# Tuning a helical minibinder against a Kineosporia GAF domain-containing protein

Target, a GAF domain-containing protein from Kineosporia (possibly one domain of it): MCLRTAQRLNSPVALVSLVDEEGQALPGVFGLAEPWLTERWTPLTHSFCQHVVTSGAPFVVTNAHDDPLVAKNLAIMDLGVIAYAGVPLLSDGRVVGALCAIDHKPRVWTDEQVAELSVLSAEVSQQLGRLLRAN

Starting minibinder, 67 residues: MIEEAEKEMEKEMKGHKNLRKFVKKAIKIFNKIAKKHGIEEIDEEEMFLFLLKVLIKFMIKKRKEKQ

Computed backbone of the complex, before any changes:
């Protein structure tokens, strides 16, 4: 999933993130280095996706240094997050996380790119529903 | 192999109370069972589907325990 997302968005990084009150788990990772590829988890200090969960809406950032929600977020330094576009991931009608694309340099995300993320996120949400019914 | 990993994770759901520790255990179990079956190269899509399923089930269980 994340490789396909990165290819369609032409971004070096794509993540599927599940967010709770303490941090984010990363069941899907493309383009991150160690330790994040092995750990598949970060605290909220390193999460832009928490803002997608809080708002229930897309969160789109051209340059993280210029955005008051994330300008001090440690993902800038430790993960190289400069540009970010994230959309809600749903389970049973509840926003549980995000699908996102990330660039290491400032970048404008077009409306078409955000719409593509939303299509891909809906595919993940549908796949999750099927996985849960497969019990 | 994935079904074996999922079954082992069902035992772990009762013992863990936070997502961080559960993620760490899930990865360890997936890698252990992959090695047991002689799988040298991890399929990222298989890891993704495994983690997505077991982590969401954990989060749902945790949410229901608060109700």
């Amino acid at each position: 999933m994340c490789l396909r997302t990165a290819q369609r968005l032409n971004s070096p990084v794509a993540l599927v993130s599940l967010v709770d009150e303490e941090g984010q788990a990363l069941p899907g990772v493309f383009g991150l280095a160690e330790p994040w590829l092995t750990e598949r988890w970060t605290p909220l200090t390193h999460s832009f996706c928490q803002h997608v969960v809080t708002s229930g809406a897309p969160f789109v950032v051209t340059n993280a240094h210029d955005d008051p929600l994330v300008a001090k977020n440690l993902a800038i330094m430790d993960l190289g997050v400069i540009a970010y576009a994230g959309v809600p991931l749903l389970s049973d009608g509840r926003v549980v996380g995000a699908l996102c694309a990330i660039d290491h340099k400032p970048r404008v995300w077009t409306d078409e790119q955000v719409a593509e993320l939303s299509v891909l996120s809906a595919e993940v949400s549908q796949q999750l529903g099927r996985l849960l019914r497969a019990n | 192999m994935i079904e074996e990993a999922e079954k082992e994770m069902e035992k772990e759901m009762k013992g863990h109370k936070n997502l961080r520790k559960f993620v760490k255990k899930a990865i360890k179990i997936f890698n252990k069972i992959a090695k047991k079956h002689g799988i040298e190269e991890i399929d990222e899509e298989e890891m993704f589907l495994f983690l997505l399923k077991v982590l969401i089930k954990f989060m749902i269980k945790k949410r229901k325990e608060k109700q």

The site combined a hydrophobic surface, including target V16, L18, P27, V96, L128, L131 and L132, with a rim bearing D20, E21, E22, R40 and W41. Binder helix 3 lay across the hydrophobic part, while helix 2 sat by target R40 and W41.

All structures and binding outcomes here came from computation, and none was measured. Each variant was built on and compared with the template, meaning the best design up to that point. Changes are always in the binder, and the residues they contact are the target's.

## The W41 region and the middle of helix 3

The first variant combined R20F, E44Y and L49A. Binder R20 had rested on target W41, E44 had formed a salt bridge with target R40, and L49 had only grazed Q127 and L131. The set was predicted to impair binding. F20 still lay on W41 and A49 remained marginal, but Y44 hardly reached R40. Losing that charge pair was a plausible cost, though it was not tested alone.

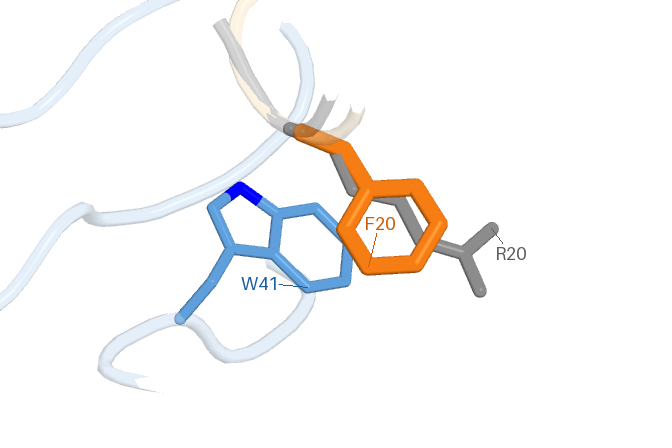
R20F beside target W41, with the old side chain gray, the new one orange and target residues blue. These views use one predicted model apiece and draw its polar contacts as dashes; the text counts only contacts that most of the models share.

Next came L19R, M47Q and L49M. L19 had packed against target D20 and A25, while M47 lightly touched P27 and R40, and L49 brushed Q127 and L131. Predicted binding was impaired. R19 gained a salt bridge to D20 and hydrogen bonds to the target backbone, M49 packed more closely, and binder K24 paired with target E39. However, binder E44 and K62 lost their bridges to R40 and D20, so the new interactions may simply have displaced useful ones.

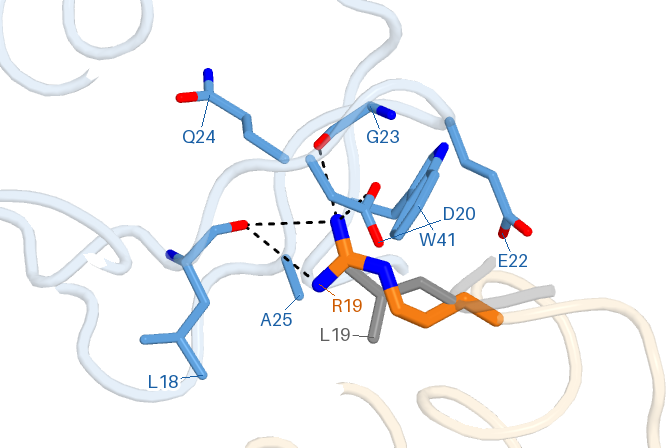
L19R among target L18, D20, E22, G23 and W41.

L49R, I56D and M59F altered helix 3, where L49 was peripheral, I56 sat among target L18, V96, L128 and L132, and M59 lay on L18. This variant was also predicted to impair binding. D56 hydrogen-bonded to target S91 but kept only L128 of its hydrophobic partners. F59 extended to V19 and D20, R49 barely met Q127, and binder K66 lost its bridge to E21. Reduced packing at position 56 may have contributed.

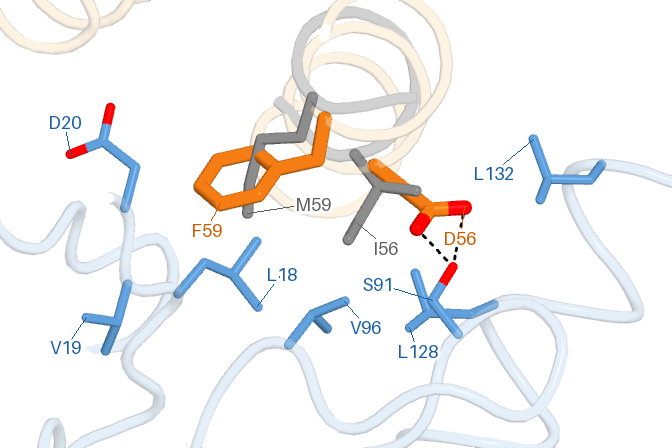
I56D and M59F with target L18, V19, S91, V96 and L128.

L19Y and K53E replaced the leucine on target D20 and A25 and a lysine that lay along L131 and hydrogen-bonded to N135. The model predicted impaired binding. Y19 added contacts with E22 and W41, but E53 gave up the N135 bond. Binder V23 also came away from R40, and binder L55 from L18 and P27, suggesting that the larger ring might have disturbed neighboring packing.

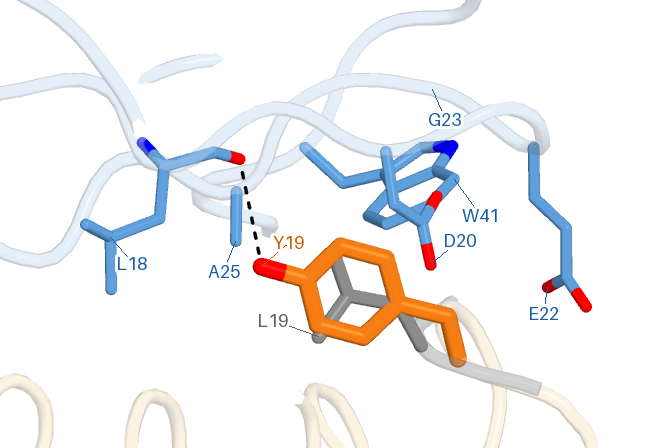
L19Y near target L18, D20, E22, A25 and W41.

## Helices 1 and 2

R20K changed the arginine on target W41, while F30Y changed a residue with no stable target contact. Predicted binding was essentially unchanged, and the template was kept. K20 still lay on W41, and Y30 stayed out of the interface. Lysine probably substituted well because it retained a long, positively charged side chain beside the aromatic ring.

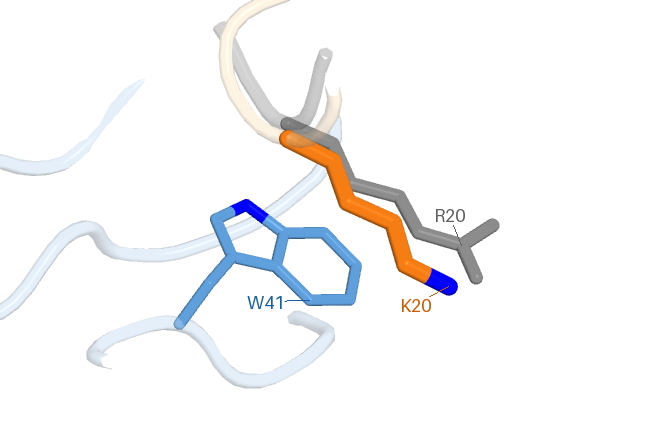
R20K next to target W41.

M9F and E12L both fell in helix 1, at positions without lasting target contacts. They were predicted to impair binding. Neither new residue engaged the target, so the contacts offered no explanation. An effect on the binder's own helix packing was possible.

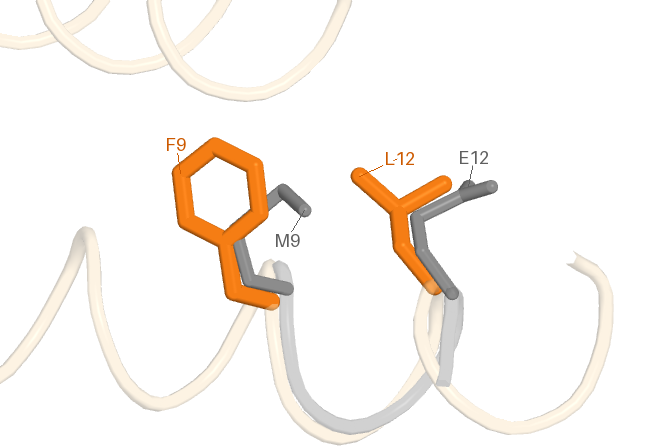
M9F and E12L, with no target residue close enough to be drawn.

## The end of helix 3, by S91 and the acidic loop

Another variant carried L55T, I56E and K66R. L55 had packed on target L18 and P27, I56 on L18, V96, L128 and L132, and K66 had paired with E21. Together they were predicted to improve binding, and all three entered the template. T55 kept L18, and R66 added packing to the E21 salt bridge. E56 hydrogen-bonded to S91 while still lying against V96, L128 and L132. Glutamate's extra methylene probably let it combine the bond with packing that aspartate had lost, although none of these changes was isolated.

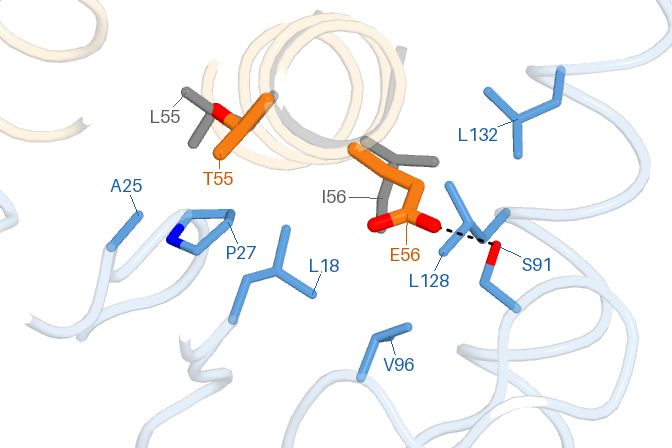
I56E and L55T with target L18, P27, S91, V96, L128 and L132.

K21E, M47K and K62R followed. K21 had no steady partner, M47 grazed target P27 and R40, and K62 formed salt bridges with D20, E21 and E22. The prediction showed little difference in binding, so the template stayed. E21 of the binder remained out of contact, K47 sat near the like-charged R40, and R62 scarcely reached the acidic loop. Those exposed bridges may have been worth little, or new packing of binder L52 on target L18 may have compensated.

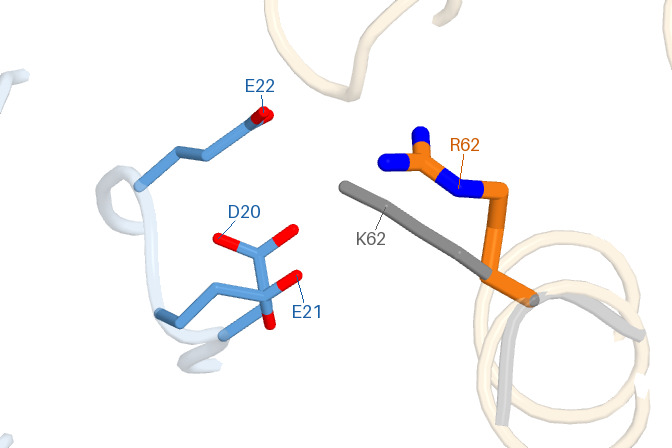
K62R beside target D20, E21 and E22.

In the variant with L49E, M59F and R66Q, the outgoing residues had contacted target L131, L18 and V19, and E21, respectively. Binding was predicted to stay about the same, and none was carried forward. E49 added a hydrogen bond to Q127, and F59 kept its partners while reaching D20, but Q66 lost the salt bridge. Gains and losses may have balanced. The result also made M59F a less likely cause of the earlier setback.

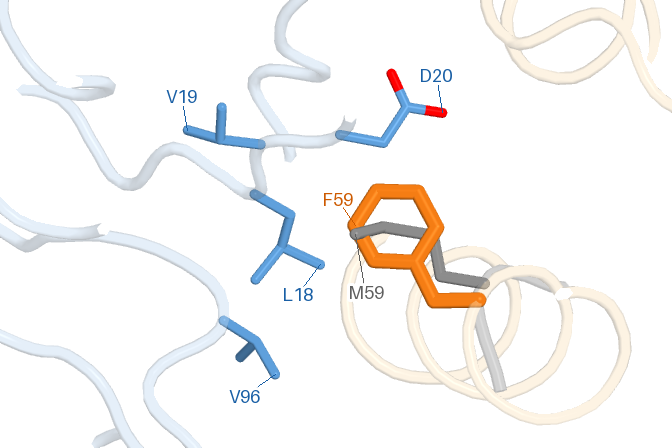
M59F near target L18, V19, D20 and V96.

## Around R40, W41 and L131

R20V, L49Q and K57R were tried together. In this template, R20 both lay on target W41 and paired with E39, while L49 packed on L131 and K57 on L132. The combination was predicted to impair binding severely. V20 touched W41 without the salt bridge, Q49 lost steady contact, and R57 only skimmed L132 and N135. Binder L19 also left W41. Loosening on both sides of the site probably added up.

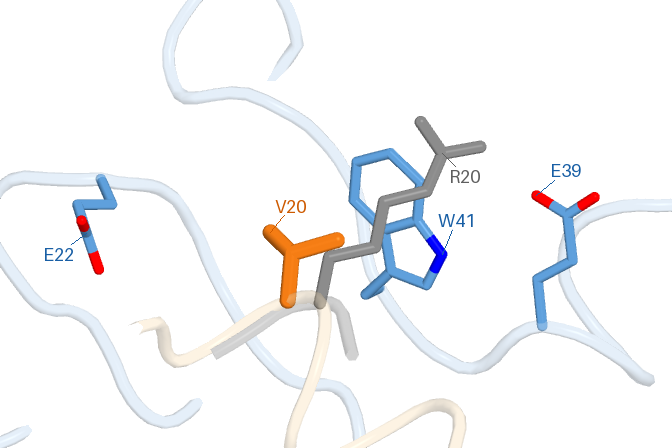
R20V with target E22, E39 and W41.

L19R returned, this time with L49D. L19 was now nestled against target D20, Q24, A25 and W41, and L49 against L131. A large loss of binding was predicted. The model could not place this variant reliably, so its new contacts were unknown. Putting charges at two packing positions was a possible cause, though glutamate had been tolerated at 49.

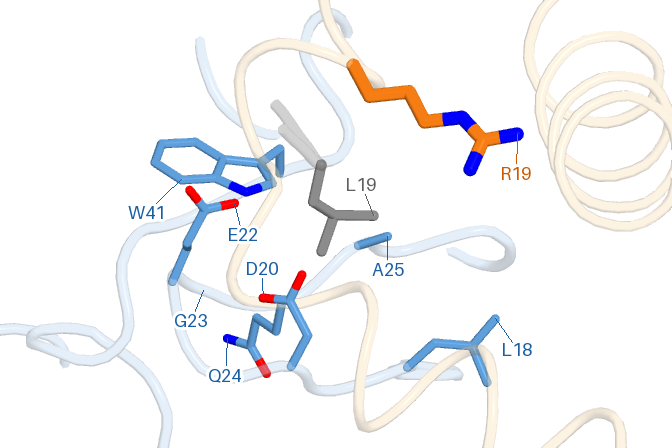
L19R laid onto the template's pose, near target D20, Q24, A25 and W41.

K14D altered a loop residue with no steady target contact, and M47Y replaced the methionine that barely reached target P27 and R40. This pair was predicted to improve binding, and both joined the template. Y47 packed on R40, as an aromatic ring can against arginine, and binder L52 gained target L18. These gains came despite binder R20 and K62 losing their bridges to E39 and D20. Tyrosine offered the more direct explanation, but D14, still away from the target, could have helped indirectly.

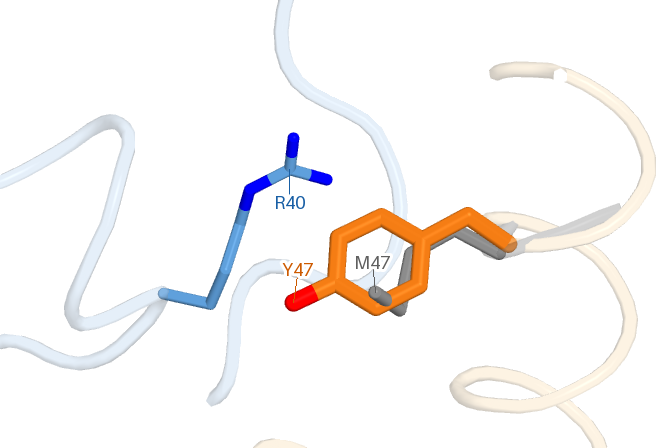
M47Y beside target R40.

## The hydrophobic surface and its borders

F48R, K53F and E56D came next. F48 had covered target M1, V16, P27 and G28, K53 had packed on L131 and bonded to its backbone, and E56 had joined an S91 hydrogen bond to packing on V96 and L128. The changes were predicted to impair binding. R48 bonded to Q127 but lost V16, F53 traded its hydrogen bond for wider packing, and D56 kept the S91 bond but again missed V96. Poorer coverage of those target valines was a likely cost.

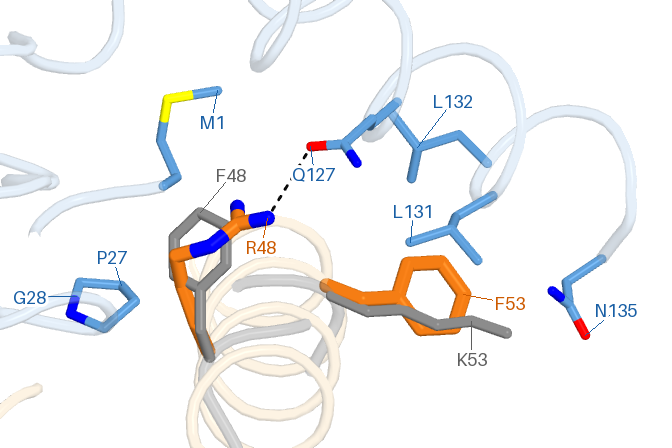
F48R and K53F with target M1, P27, G28, Q127, L131 and L132.

N18S and F50Y involved a loop residue that brushed target E22 and a phenylalanine without stable target contact. Neither a gain nor a loss in binding was predicted, and the template stood. Both replacements stayed as uninvolved as the originals. Binder K62 regained bridges to D20 and E21, again suggesting that these mattered little.

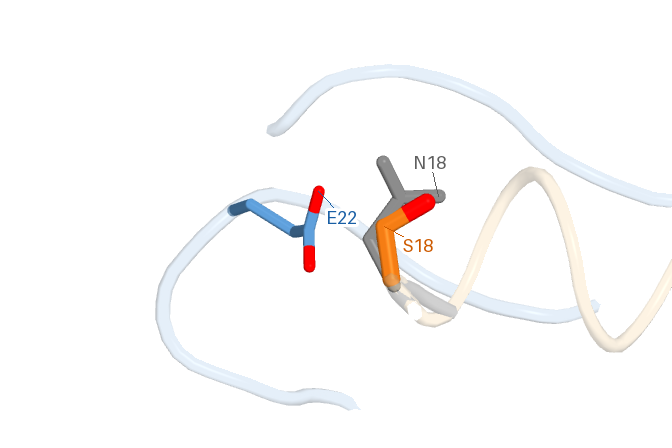
N18S near target E22.

E45G, L49F and L52E were then combined. E45 had hydrogen-bonded to the backbone of target M1, L49 had packed on Q127 and L131, and L52 had sat among L18, P27 and L128. Predicted binding was sharply impaired. G45 lost its contact, F49 kept only L131, and E52 placed a carboxylate among the same nonpolar neighbors. Burying that charge was probably costly, and glycine may also have weakened the helix.

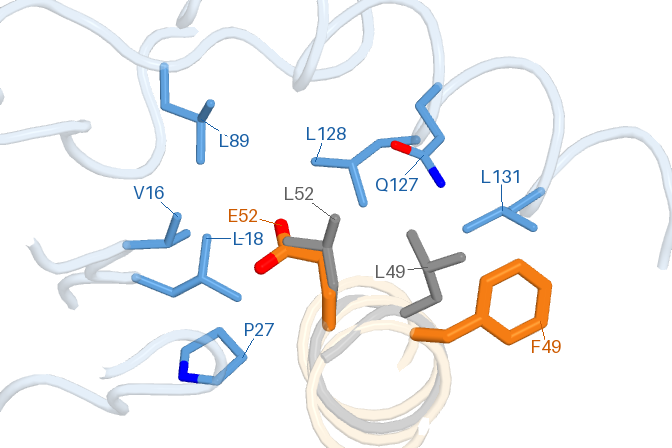
L52E and L49F with target L18, P27, Q127, L128 and L131.

N31Y changed a position with no steady target partner, and K57E reversed the charge of the residue on target L132. Binding was predicted to hold level, so neither was adopted. Y31 stayed clear and E57 still packed on L132, suggesting that this contact did not need a positive charge.

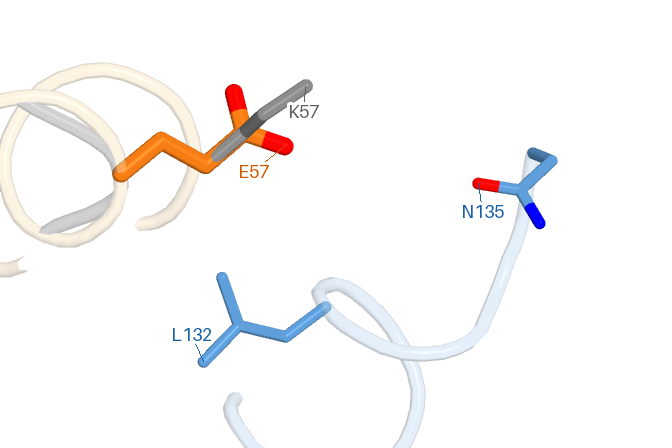
K57E near target L132 and N135.

K57M and M59W replaced residues resting on target L132 and on L18 and V19, respectively. The model predicted a major impairment of binding. M57 hardly touched L132, W59 lay on V19 and D20 but left L18, and binder E56 lost V96. Since phenylalanine had kept the L18 contact, tryptophan may have been too bulky, though K57M could have shared the blame.

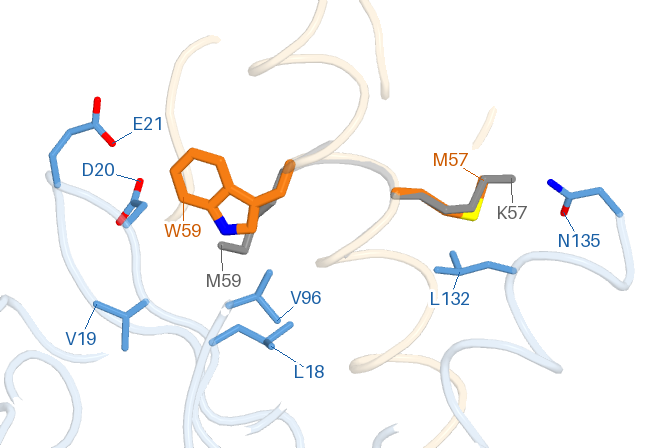
M59W and K57M with target L18, V19, D20, V96 and L132.

N18Q, R20A and E45A changed the residues that grazed target E22, lay on W41 and bonded to the M1 backbone. They too were predicted to impair binding heavily. Q18 remained marginal and A20 still touched W41, but A45 lost the hydrogen bond. Binder L19, V23 and L52 also lost contact with Q24, R40 and L18, respectively. Shortening the side chains at 20 and 45 probably removed support from the rim.

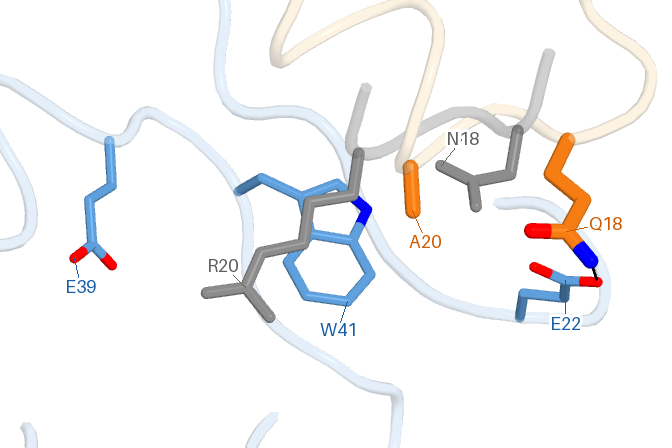
R20A and N18Q with target E22, E39 and W41.

## The interface as a whole

The best design carried K14D, M47Y, L55T, I56E and K66R. It was predicted to bind better than the starting design, and its interface was modelled with confidence.

Final sequence: MIEEAEKEMEKEMDGHKNLRKFVKKAIKIFNKIAKKHGIEEIDEEEYFLFLLKVTEKFMIKKRKERQ

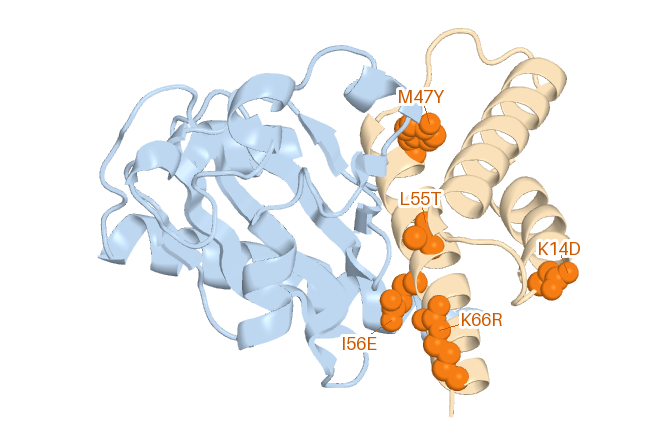
The final complex, with the target pale blue, the binder pale orange and side chains differing from the start as orange spheres.

Because changes came in groups, the lessons for individual positions remained inferences. The predictions favored a nonpolar center on helix 3: F48 over target V16 and P27, L51 on P27, and L52 between L18, P27 and L128. Position 59 suited methionine or phenylalanine, both of which kept hold of target L18. At 56, they favored glutamate, long enough to bond to target S91 while packing on V96, in company with T55 and R66.

Around the rim, the predictions favored leucine at 19, arginine or lysine at 20 against target W41, and tyrosine at 47 alongside E44 at target R40. They also favored keeping E45 for the target M1 backbone and K53 by L131. Leucine or glutamate served at 49, and lysine or glutamate at 57, whereas the salt bridges from 62 appeared dispensable.

The changes to avoid, on these predictions, were charge at 48 or 52, aspartate at 56, tryptophan at 59, arginine or tyrosine at 19, and small side chains at 20 or 45. Extra contacts alone were a poor guide, since several variants gained them while giving up existing packing or charge pairs.